The target is a type II toxin-antitoxin system RelE/ParE family toxin.

Target sequence: MKPITFVGDSLDRLREFPEDARASAGHQPHQVQQGRLPDDWKPMTTIGQGVCEIRVREESGAFRVIYLATLPDAVLVLHAFRKKTQKTPQRDIDLARHRLSLWRS

Starting nanobody binder, numbered sequentially along its chain: QVQLVESGGGLVQPGGSLRLSCAASGRGVDESAMNWVRQPPGKGLEWVSGISSSSKYKVYADSVEGRFTIIRDNDKKMVYLQMTSLKTEDTAVYYCAKDFFFFAASPGEFESEGQGTQVTVSS

The predicted pose of the binder on its target:
């Protein structure tokens, strides 16, 4: 099972989710650690090759977890946020891209 | 304030069974993920299993999957770990832990833990 690493304040952002969203947002990356796919995900190639978005929907709202699973020895969580619009905001995309570039440098 | 009290530990032979109990009280316990972590002799904490507030998600470490079952009863404010097919490497102090977040995260990031209950698997 791959270890999981949280970049920047991504863990703190996940901790701020409502409990049901935290439970879901924890379970889905755990499946990725086991070599499985999340139940609901989308490629995010605009952030980088191999970057994906986990989609979490609960009564409290819609949430997203941006991660990289193509590393041989880790699952890398780049960002997490509550979705307030139908499109992922450019600010969140830019943050995830910035964090990925720092990790690789 | 949260209080967690573990019980049900003991000495068993390999292949045996044991059920650990965690009495969990305090604010927000019913809305939190609950976990079992263990500390083998002379080693650090090792995450064992986690359960979401509603029991919708149950997760296990690879080393215990298929042998251990986590159970939660919010009405009785109890969390259980049903252990079967016990091995000598399961020997540890077992702690119940409250977490706002991931049950697969590092064990040292749990919000609170109890005093633990000793499980010894020996022939």
């Amino acid at each position: 099972m791959k270890p999981i690493t949280f970049v920047g304040d991504s863990l703190d952002r996940l901790r701020e989710f409502p409990e049901d969203a935290r439970a879901s947002a924890g379970h889905q990356p755990h499946q990725v650690q086991q070599g499985r796919l999340p139940d609901d995900w989308k490629p995010m190639t605009t952030i980088g090759q191999g970057v994906c978005e986990i989609r979490v929907r609960e009564e409290s709202g819609a949430f997203r977890v941006i991660y990289l699973a193509t590393l041989p020895d880790a699952v890398l969580v780049l960002h997490a946020f509550r979705k307030k619009t139908q499109k992922t905001p450019q600010r969140d995309i830019d943050l995830a891209r910035h964090r990925l570039s720092l990790w690789r440098s | 304030q949260v209080q967690l009290v573990e019980s049900g530990g003991g000495l068993v032979q390999p292949g045996g069974s044991l059920r650990l109990s965690c009495a969990a009280s305090g604010r927000g316990v019913d809305e939190s993920a609950m976990n079992w972590v263990r500390q083998p002799p002379g080693k650090g904490l090792e995450w064992v299993s986690g359960i979401s507030s509603s029991s919708k998600y149950k997760v296990y470490a690879d080393s215990v999957e298929g042998r251990f079952t986590i159970i939660r009863d919010n009405d009785k404010k109890m969390v259980y770990l049903q252990m079967t097919s016990l091995k000598t490497e399961d020997t540890a102090v077992y702690y119940c832990a409250k977490d706002f977040f991931f049950f697969a995260a590092s064990p040292g990031e749990f919000e609170s833990e109890g005093q633990g209950t000793q499980v010894t698997v020996s022939s």

All structures and changes in binding described here are predictions rather than measurements.

## Design 1

F101E and F102L replace two binder rings. Phe101 rests against target Phe6, Leu11, Leu14, Arg15 and Arg22, while Phe102 grazes target Gly26 and His27. True or false: these mutations would impair predicted recognition?

Result: False; it stays about steady, and the starting sequence remains the working design. Glu101 keeps only target Arg22, but Leu102 settles against target Gly26 and His27, and binder Phe100 shifts from target Arg22 to Leu11. These adjustments may offset the lost packing.

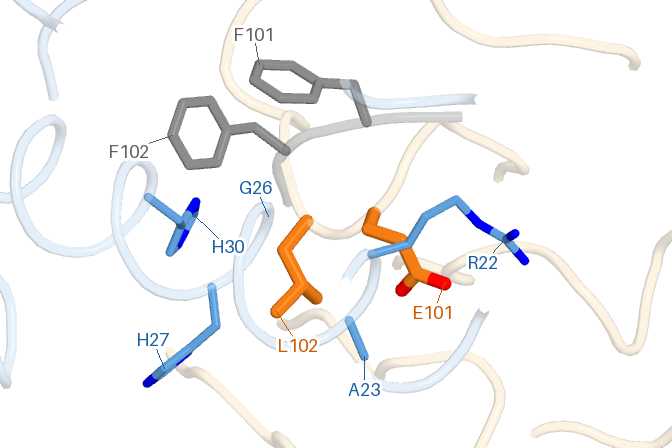
F101E and F102L near target Arg22, Gly26 and His27, with old side chains gray, new ones orange and target residues blue. Each close-up shows one of several predicted models, with close polar atoms joined by dashes; some don't hold up in repeat predictions, and the text doesn't count them.

## Design 2

Y57M comes with F103H. Binder Tyr57 lies against target Ala23, Ser24 and His27 and hydrogen-bonds to Ser24; binder Phe103 has no steady contact. Is predicted binding stronger or weaker?

Result: Weaker, and neither mutation is kept. The variant cannot be placed reliably on the target. Losing tyrosine's ring and hydroxyl is a plausible cause, although F103H may contribute.

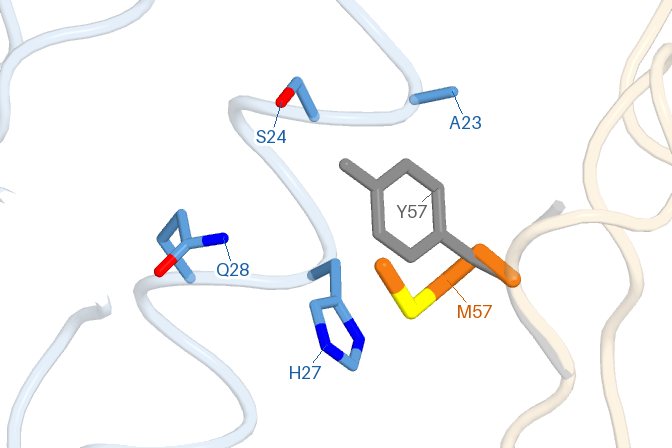
Y57M beside target Ala23, Ser24 and His27.

## Design 3

E31K and E109Y remove two binder acids. Glu31 brushes target Glu19 and Arg22, and Glu109 brushes target Arg15. Does this variant retain less predicted affinity than the working design?

Result: No, it holds more and becomes the working design. Lys31 makes a backbone hydrogen bond to target Arg22, and Tyr109 covers target Phe6 and Leu11. Binder Phe100 and Phe101 also gain target Leu14 and Ala25, respectively. Covering a hydrophobic patch and removing a negative charge near target Glu19 could both help.

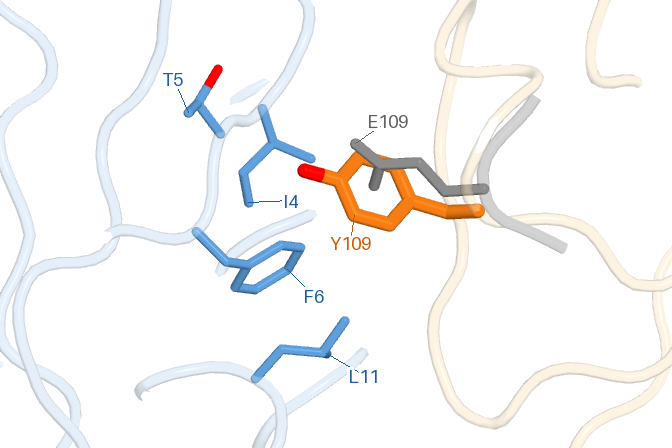
E109Y beside target Ile4, Thr5, Phe6 and Leu11.

## Design 4

F100V shrinks binder Phe100, which now touches target Leu14, Arg15 and Arg22. S106Y enlarges binder Ser106, which has no regular partner. Would the pair be expected to mature affinity?

Result: No, predicted affinity stays roughly flat, and the pair is dropped. Val100 keeps both target arginines, binder Phe101 gains target Arg15, and Tyr106 finds no lasting contact. A smaller hydrophobic residue seems adequate at position 100 here.

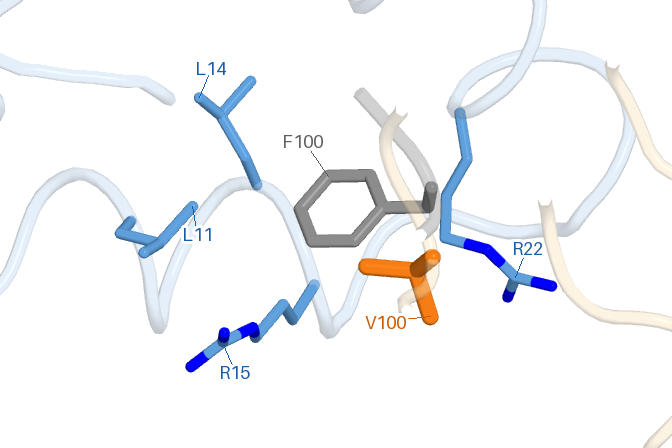
F100V among target Leu11, Leu14, Arg15 and Arg22.

## Design 5

S52L, S53G, F102P and S106G arrive together. In the binder, Ser52 grazes target Ala23, Ser53 hydrogen-bonds to target Glu19, Phe102 rests on target Gly26 and His27, and Ser106 has no steady contact. The claim is that predicted recognition would suffer. True?

Result: True, and severely; the set is discarded. No dependable bound arrangement emerges. Glycine removes a bonding hydroxyl at position 53 and proline may distort its loop, but their effects cannot be separated from the others.

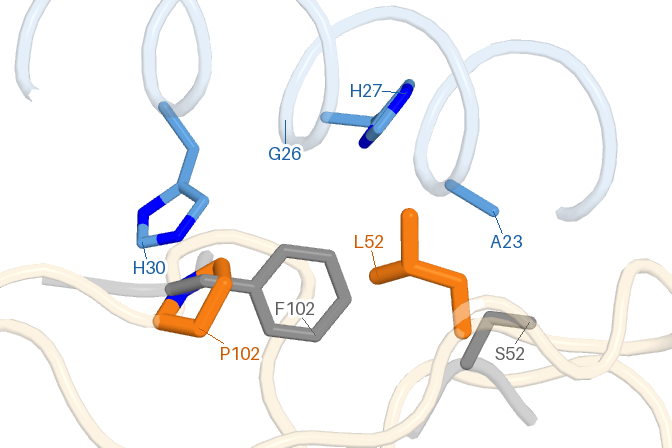
F102P and S52L near target Ala23, Gly26, His27 and His30.

## Design 6

Y57Q and F102N exchange binder rings for amides. Tyr57 covers target Ala23, Ser24 and His27, and Phe102 covers target Gly26 and His27. Which word fits the modelled binding, stronger or weaker?

Result: Weaker, by a large margin, so the working design stands. The new contacts are uncertain. Small polar amides probably cover this face of the target helix less well than broad rings do.

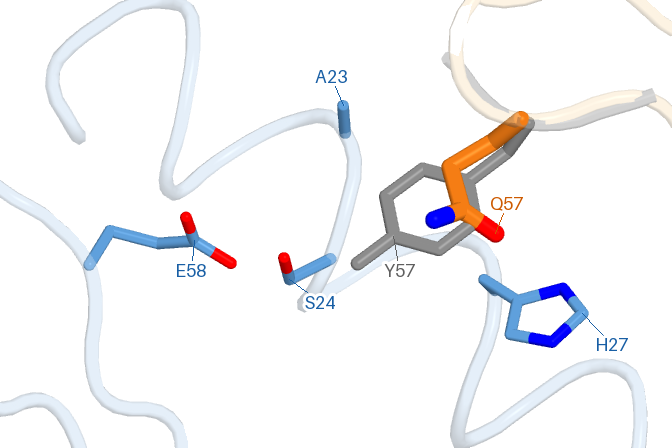
Y57Q beside target Ala23, Ser24, His27 and Glu58.

## Design 7

F101Y, A104S, A105G and S106N alter one binder loop. Phe101 contacts target Leu11, Leu14, Ala25 and Gly26; Ala104 touches target Met1; Ala105 skims target Pro3; Ser106 lacks a partner. Is the variant predicted to retain less affinity than the working design?

Result: No, it is predicted to hold more, and all four mutations carry forward. Asn106 hydrogen-bonds to the backbone of target Ile4, and binder Lys31 gains a salt bridge with target Glu19. Packing thins: Tyr101 keeps only target Gly26, Ser104 makes glancing contacts, Gly105 makes no steady ones, and binder Phe103 leaves target Phe6. The new polar bonds may outweigh these losses.

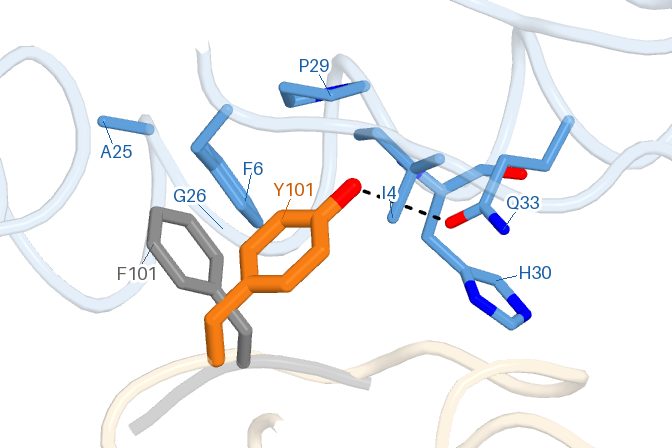
F101Y near target Phe6, Ala25, Gly26 and Pro29.

## Design 8

S104A restores alanine at binder Ser104, which lightly touches target Met1, Ile4 and Gln33. Would this count as affinity maturation in the prediction?

Result: No, it erodes predicted affinity, and serine stays. Ala104 meets target Met1 and binder Phe103 regains target Phe6, while binder Trp47 loses target Met1. This lone mutation shows that serine is preferred, perhaps because its hydroxyl suits the polar surroundings or steadies the loop.

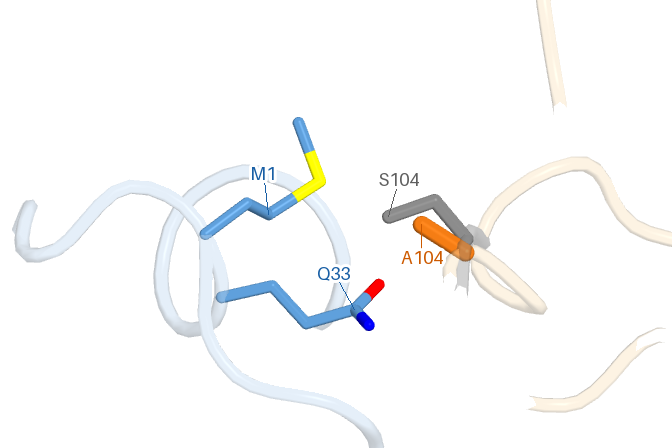
S104A beside target Met1 and Gln33.

## Design 9

This design combines F100G, Y101W, S104A and N106D. Binder Phe100 contacts target Leu11, Leu14, Arg15 and Arg22, and binder Tyr101 contacts target Gly26. Binder Ser104 grazes the surface, and binder Asn106 bonds to target Ile4. True or false: modelled recognition would be impaired?

Result: True, greatly, and nothing is kept. The binder finds no convincing placement. S104A is already unfavorable alone; removing the side chain at 100, enlarging 101 and losing the amide donor at 106 may add to the cost.

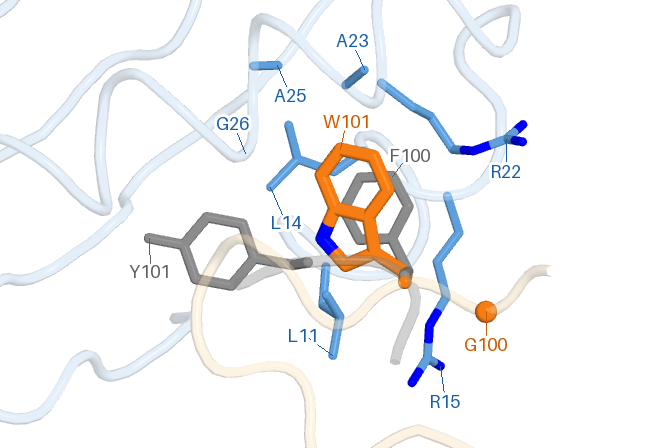
Y101W and F100G among target Leu11, Leu14, Arg15, Arg22 and Gly26.

## Design 10

N106I puts isoleucine where binder Asn106 hydrogen-bonds to the backbone of target Ile4. Should predicted binding be stronger or weaker?

Result: Far weaker, with no trustworthy model of the complex, so asparagine stays. Isoleucine's side chain cannot hydrogen-bond to the target strand. Earlier designs manage without that bond, so the branched, nonpolar shape may also fit poorly here.

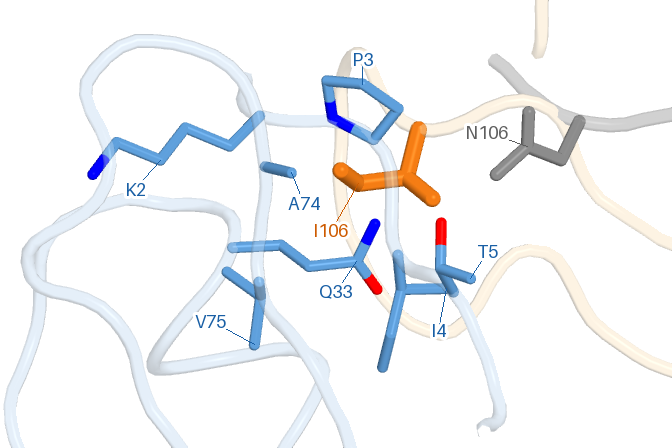
N106I near target Pro3, Ile4 and Thr5.

## Design 11

The binder mutations are D30G, K31R, Y57F and Y109R. Asp30 brushes target Glu19, with which Lys31 forms a salt bridge. Tyr57 lies along the target helix, bonding to its Ser24, and Tyr109 covers target Phe6 and Leu11 while bonding to the Phe6 backbone. Does less predicted affinity remain?

Result: Yes, much less, and the set is dropped. Its contacts cannot be assigned reliably. Both tyrosine hydroxyls disappear and a charge arrives beside a hydrophobic patch, any of which could contribute.

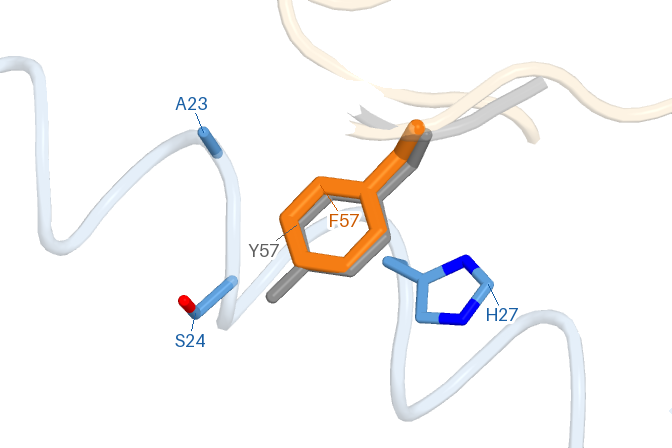
Y57F beside target Ala23, Ser24 and His27.

## Design 12

Y101F removes the hydroxyl from binder Tyr101, which touches target Gly26. N106G removes the binder amide that bonds to target Ile4. Is this expected to be an affinity-maturing change?

Result: No, predicted affinity falls, and the working design is unchanged. Phe101 reaches target Phe6, Leu11 and Gly26, but Gly106 has no stable contact. Extra packing apparently fails to compensate for the missing polar groups.

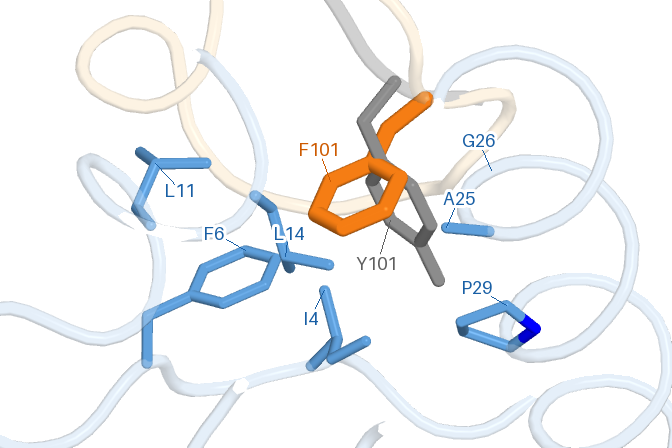
Y101F among target Phe6, Leu11, Leu14 and Gly26.

## Design 13

Y101F now accompanies S104A. Binder Tyr101 rests on target Gly26, and binder Ser104 skims target Met1, Ile4 and Gln33. Is it true that the pair would impair predicted recognition?

Result: True, and it is not kept. Phe101 spreads over target Phe6, Leu11, Leu14, Ala25 and Gly26, while Ala104 touches target Met1 and makes a backbone hydrogen bond to target Gln33. Binder Phe103 gains target Phe6, but binder Phe100 loses target Leu11. The mostly richer contacts do not explain the decline; S104A, unfavorable alone, could account for it.

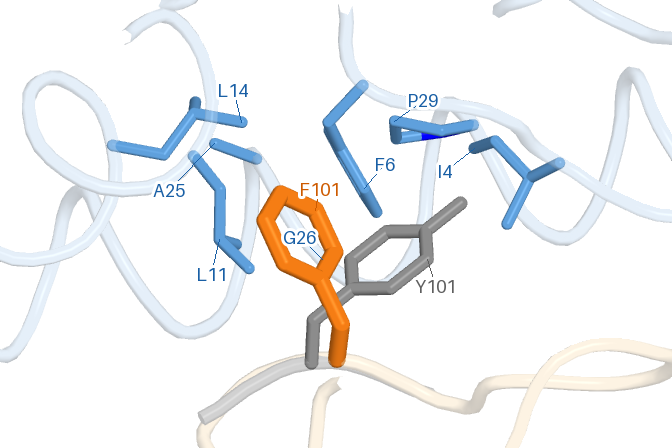
Y101F near target Phe6, Leu11, Leu14, Ala25 and Gly26.

## Design 14

F100Y, N106G, Y109D and E111Y change four binder residues. Phe100 sits against target Leu11, Leu14, Arg15 and Arg22. Asn106 and Tyr109 bond to the target backbone at Ile4 and Phe6, and Glu111 grazes target Arg15. Is computed binding stronger or weaker?

Result: Much weaker, and none carries forward. The bound position is uncertain. Losing both side chains that bond to the target strand is a likely contributor.

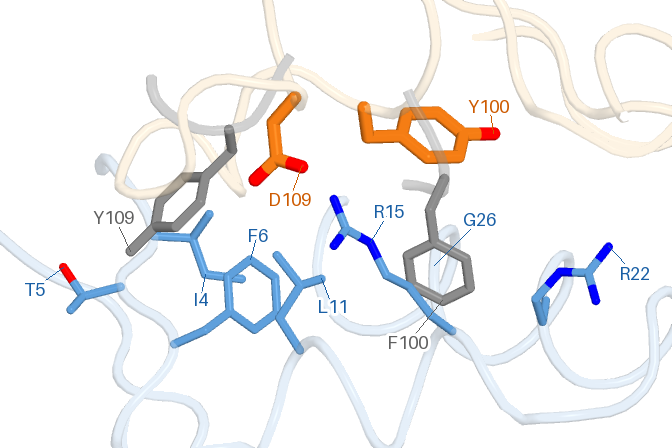
F100Y and Y109D near target Phe6, Leu11, Arg15 and Arg22.

## Design 15

Here the binder receives S52T, Y57W, Y101L and S104R. Ser52 skims target Ala23; Tyr57 covers target Ala23, Ser24 and His27; Tyr101 meets target Gly26; Ser104 brushes target Met1, Ile4 and Gln33. Does the variant keep less modelled affinity than the working design?

Result: Yes, far less, and it is set aside. No reliable complex shows why. Tryptophan and arginine may be too bulky for their sites, though no single mutation can be blamed.

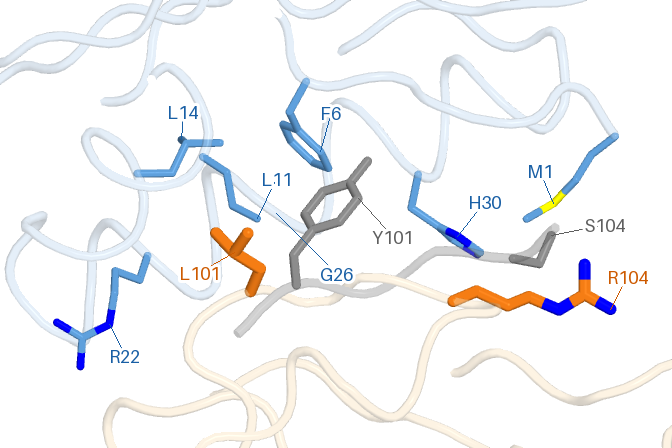
Y101L and S104R near target Met1, Phe6, Gly26 and His30.

## Design 16

F100W and Y101H swap neighboring binder rings for different ones. Phe100 contacts target Leu11, Leu14, Arg15 and Arg22, and Tyr101 contacts target Gly26. Would these swaps mature predicted affinity?

Result: No, they erode it sharply and are dropped. Trp100 keeps only target Arg15 and His101 touches only target Phe6, although binder Ser104 gains a backbone hydrogen bond to target Gln33. Neither ring covers the target leucines, suggesting that shape and polarity matter beyond simply being aromatic.

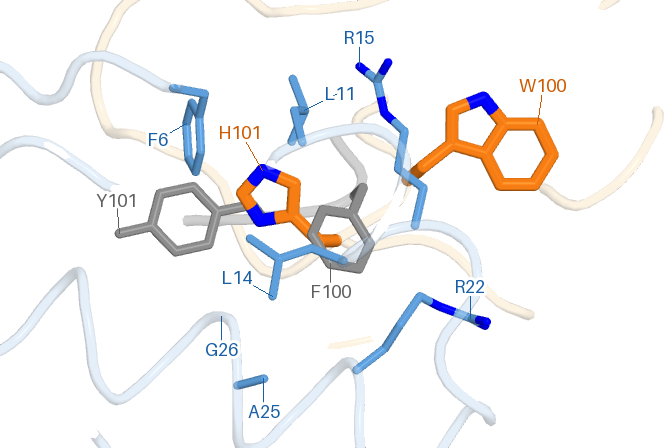
F100W and Y101H among target Phe6, Leu11, Leu14 and Arg15.

## Design 17

E111D shortens binder Glu111, which only just reaches target Arg15, while preserving its charge. True or false: this would impair predicted recognition?

Result: False; it improves, and this becomes the working design. Asp111 has no steady target contact. Binder Tyr101 takes over target Leu11 and Leu14 from binder Phe100, which gains a backbone hydrogen bond to target Arg22. The benefit seems indirect, perhaps through a better seating of the loop.

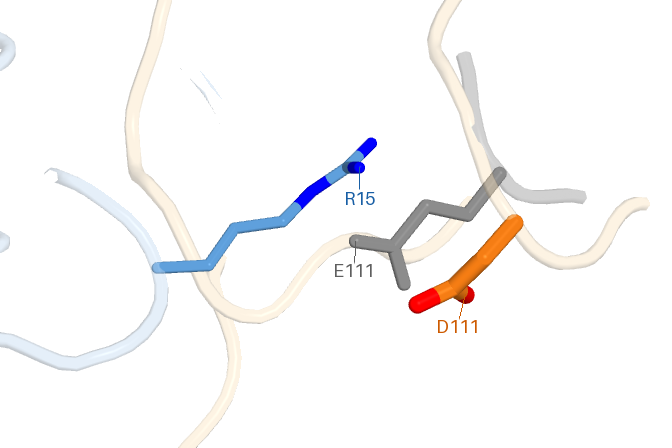
E111D beside target Arg15.

## What the predictions favor

The best design overall carries E31K, F101Y, A104S, A105G, S106N, E109Y and E111D. It is predicted to bind far better than the start, with moderate confidence in its modelled interface.

Final sequence: QVQLVESGGGLVQPGGSLRLSCAASGRGVDKSAMNWVRQPPGKGLEWVSGISSSSKYKVYADSVEGRFTIIRDNDKKMVYLQMTSLKTEDTAVYYCAKDFYFFSGNPGYFDSEGQGTQVTVSS

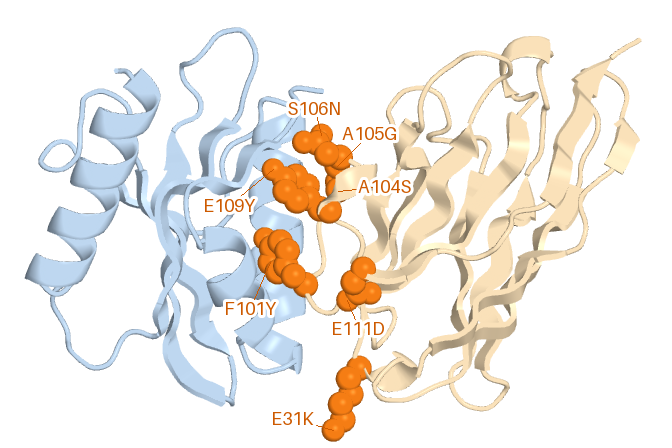
The whole final complex, with the target pale blue, the binder pale orange and side chains that differ from the start as orange spheres.

The predictions favor broad side chains over the target's helices and hydrophobic patch. Binder Tyr101 covers target Phe6, Leu11, Leu14, Arg15, Ala25 and Gly26 and bonds to the Ala25 backbone. Binder Tyr57 and Phe102 lie around target Ala23 and His27, while binder Phe100 meets target Arg22, Phe103 meets target Phe6, and Trp47 and Val59 meet target His30.

They also favor well-placed polar groups. Binder Asn106 and Tyr109 hydrogen-bond to the target strand, and the small binder Ser104 bonds to target His30 and Gln33. Binder Lys31 and Ser53 sit against target Glu19, and binder Asp99 pairs with target Arg15. Single mutations support binder Ser104, Asn106 and the noncontacting Asp111; the other preferences rest on contacts or combined mutations.

The predictions disfavor alanine at binder position 104 and isoleucine at 106, along with every tested combination that replaces binder Tyr57, Tyr101 or Tyr109. Added packing alone is a poor guide when it comes at the expense of the binder's hydroxyls and amides.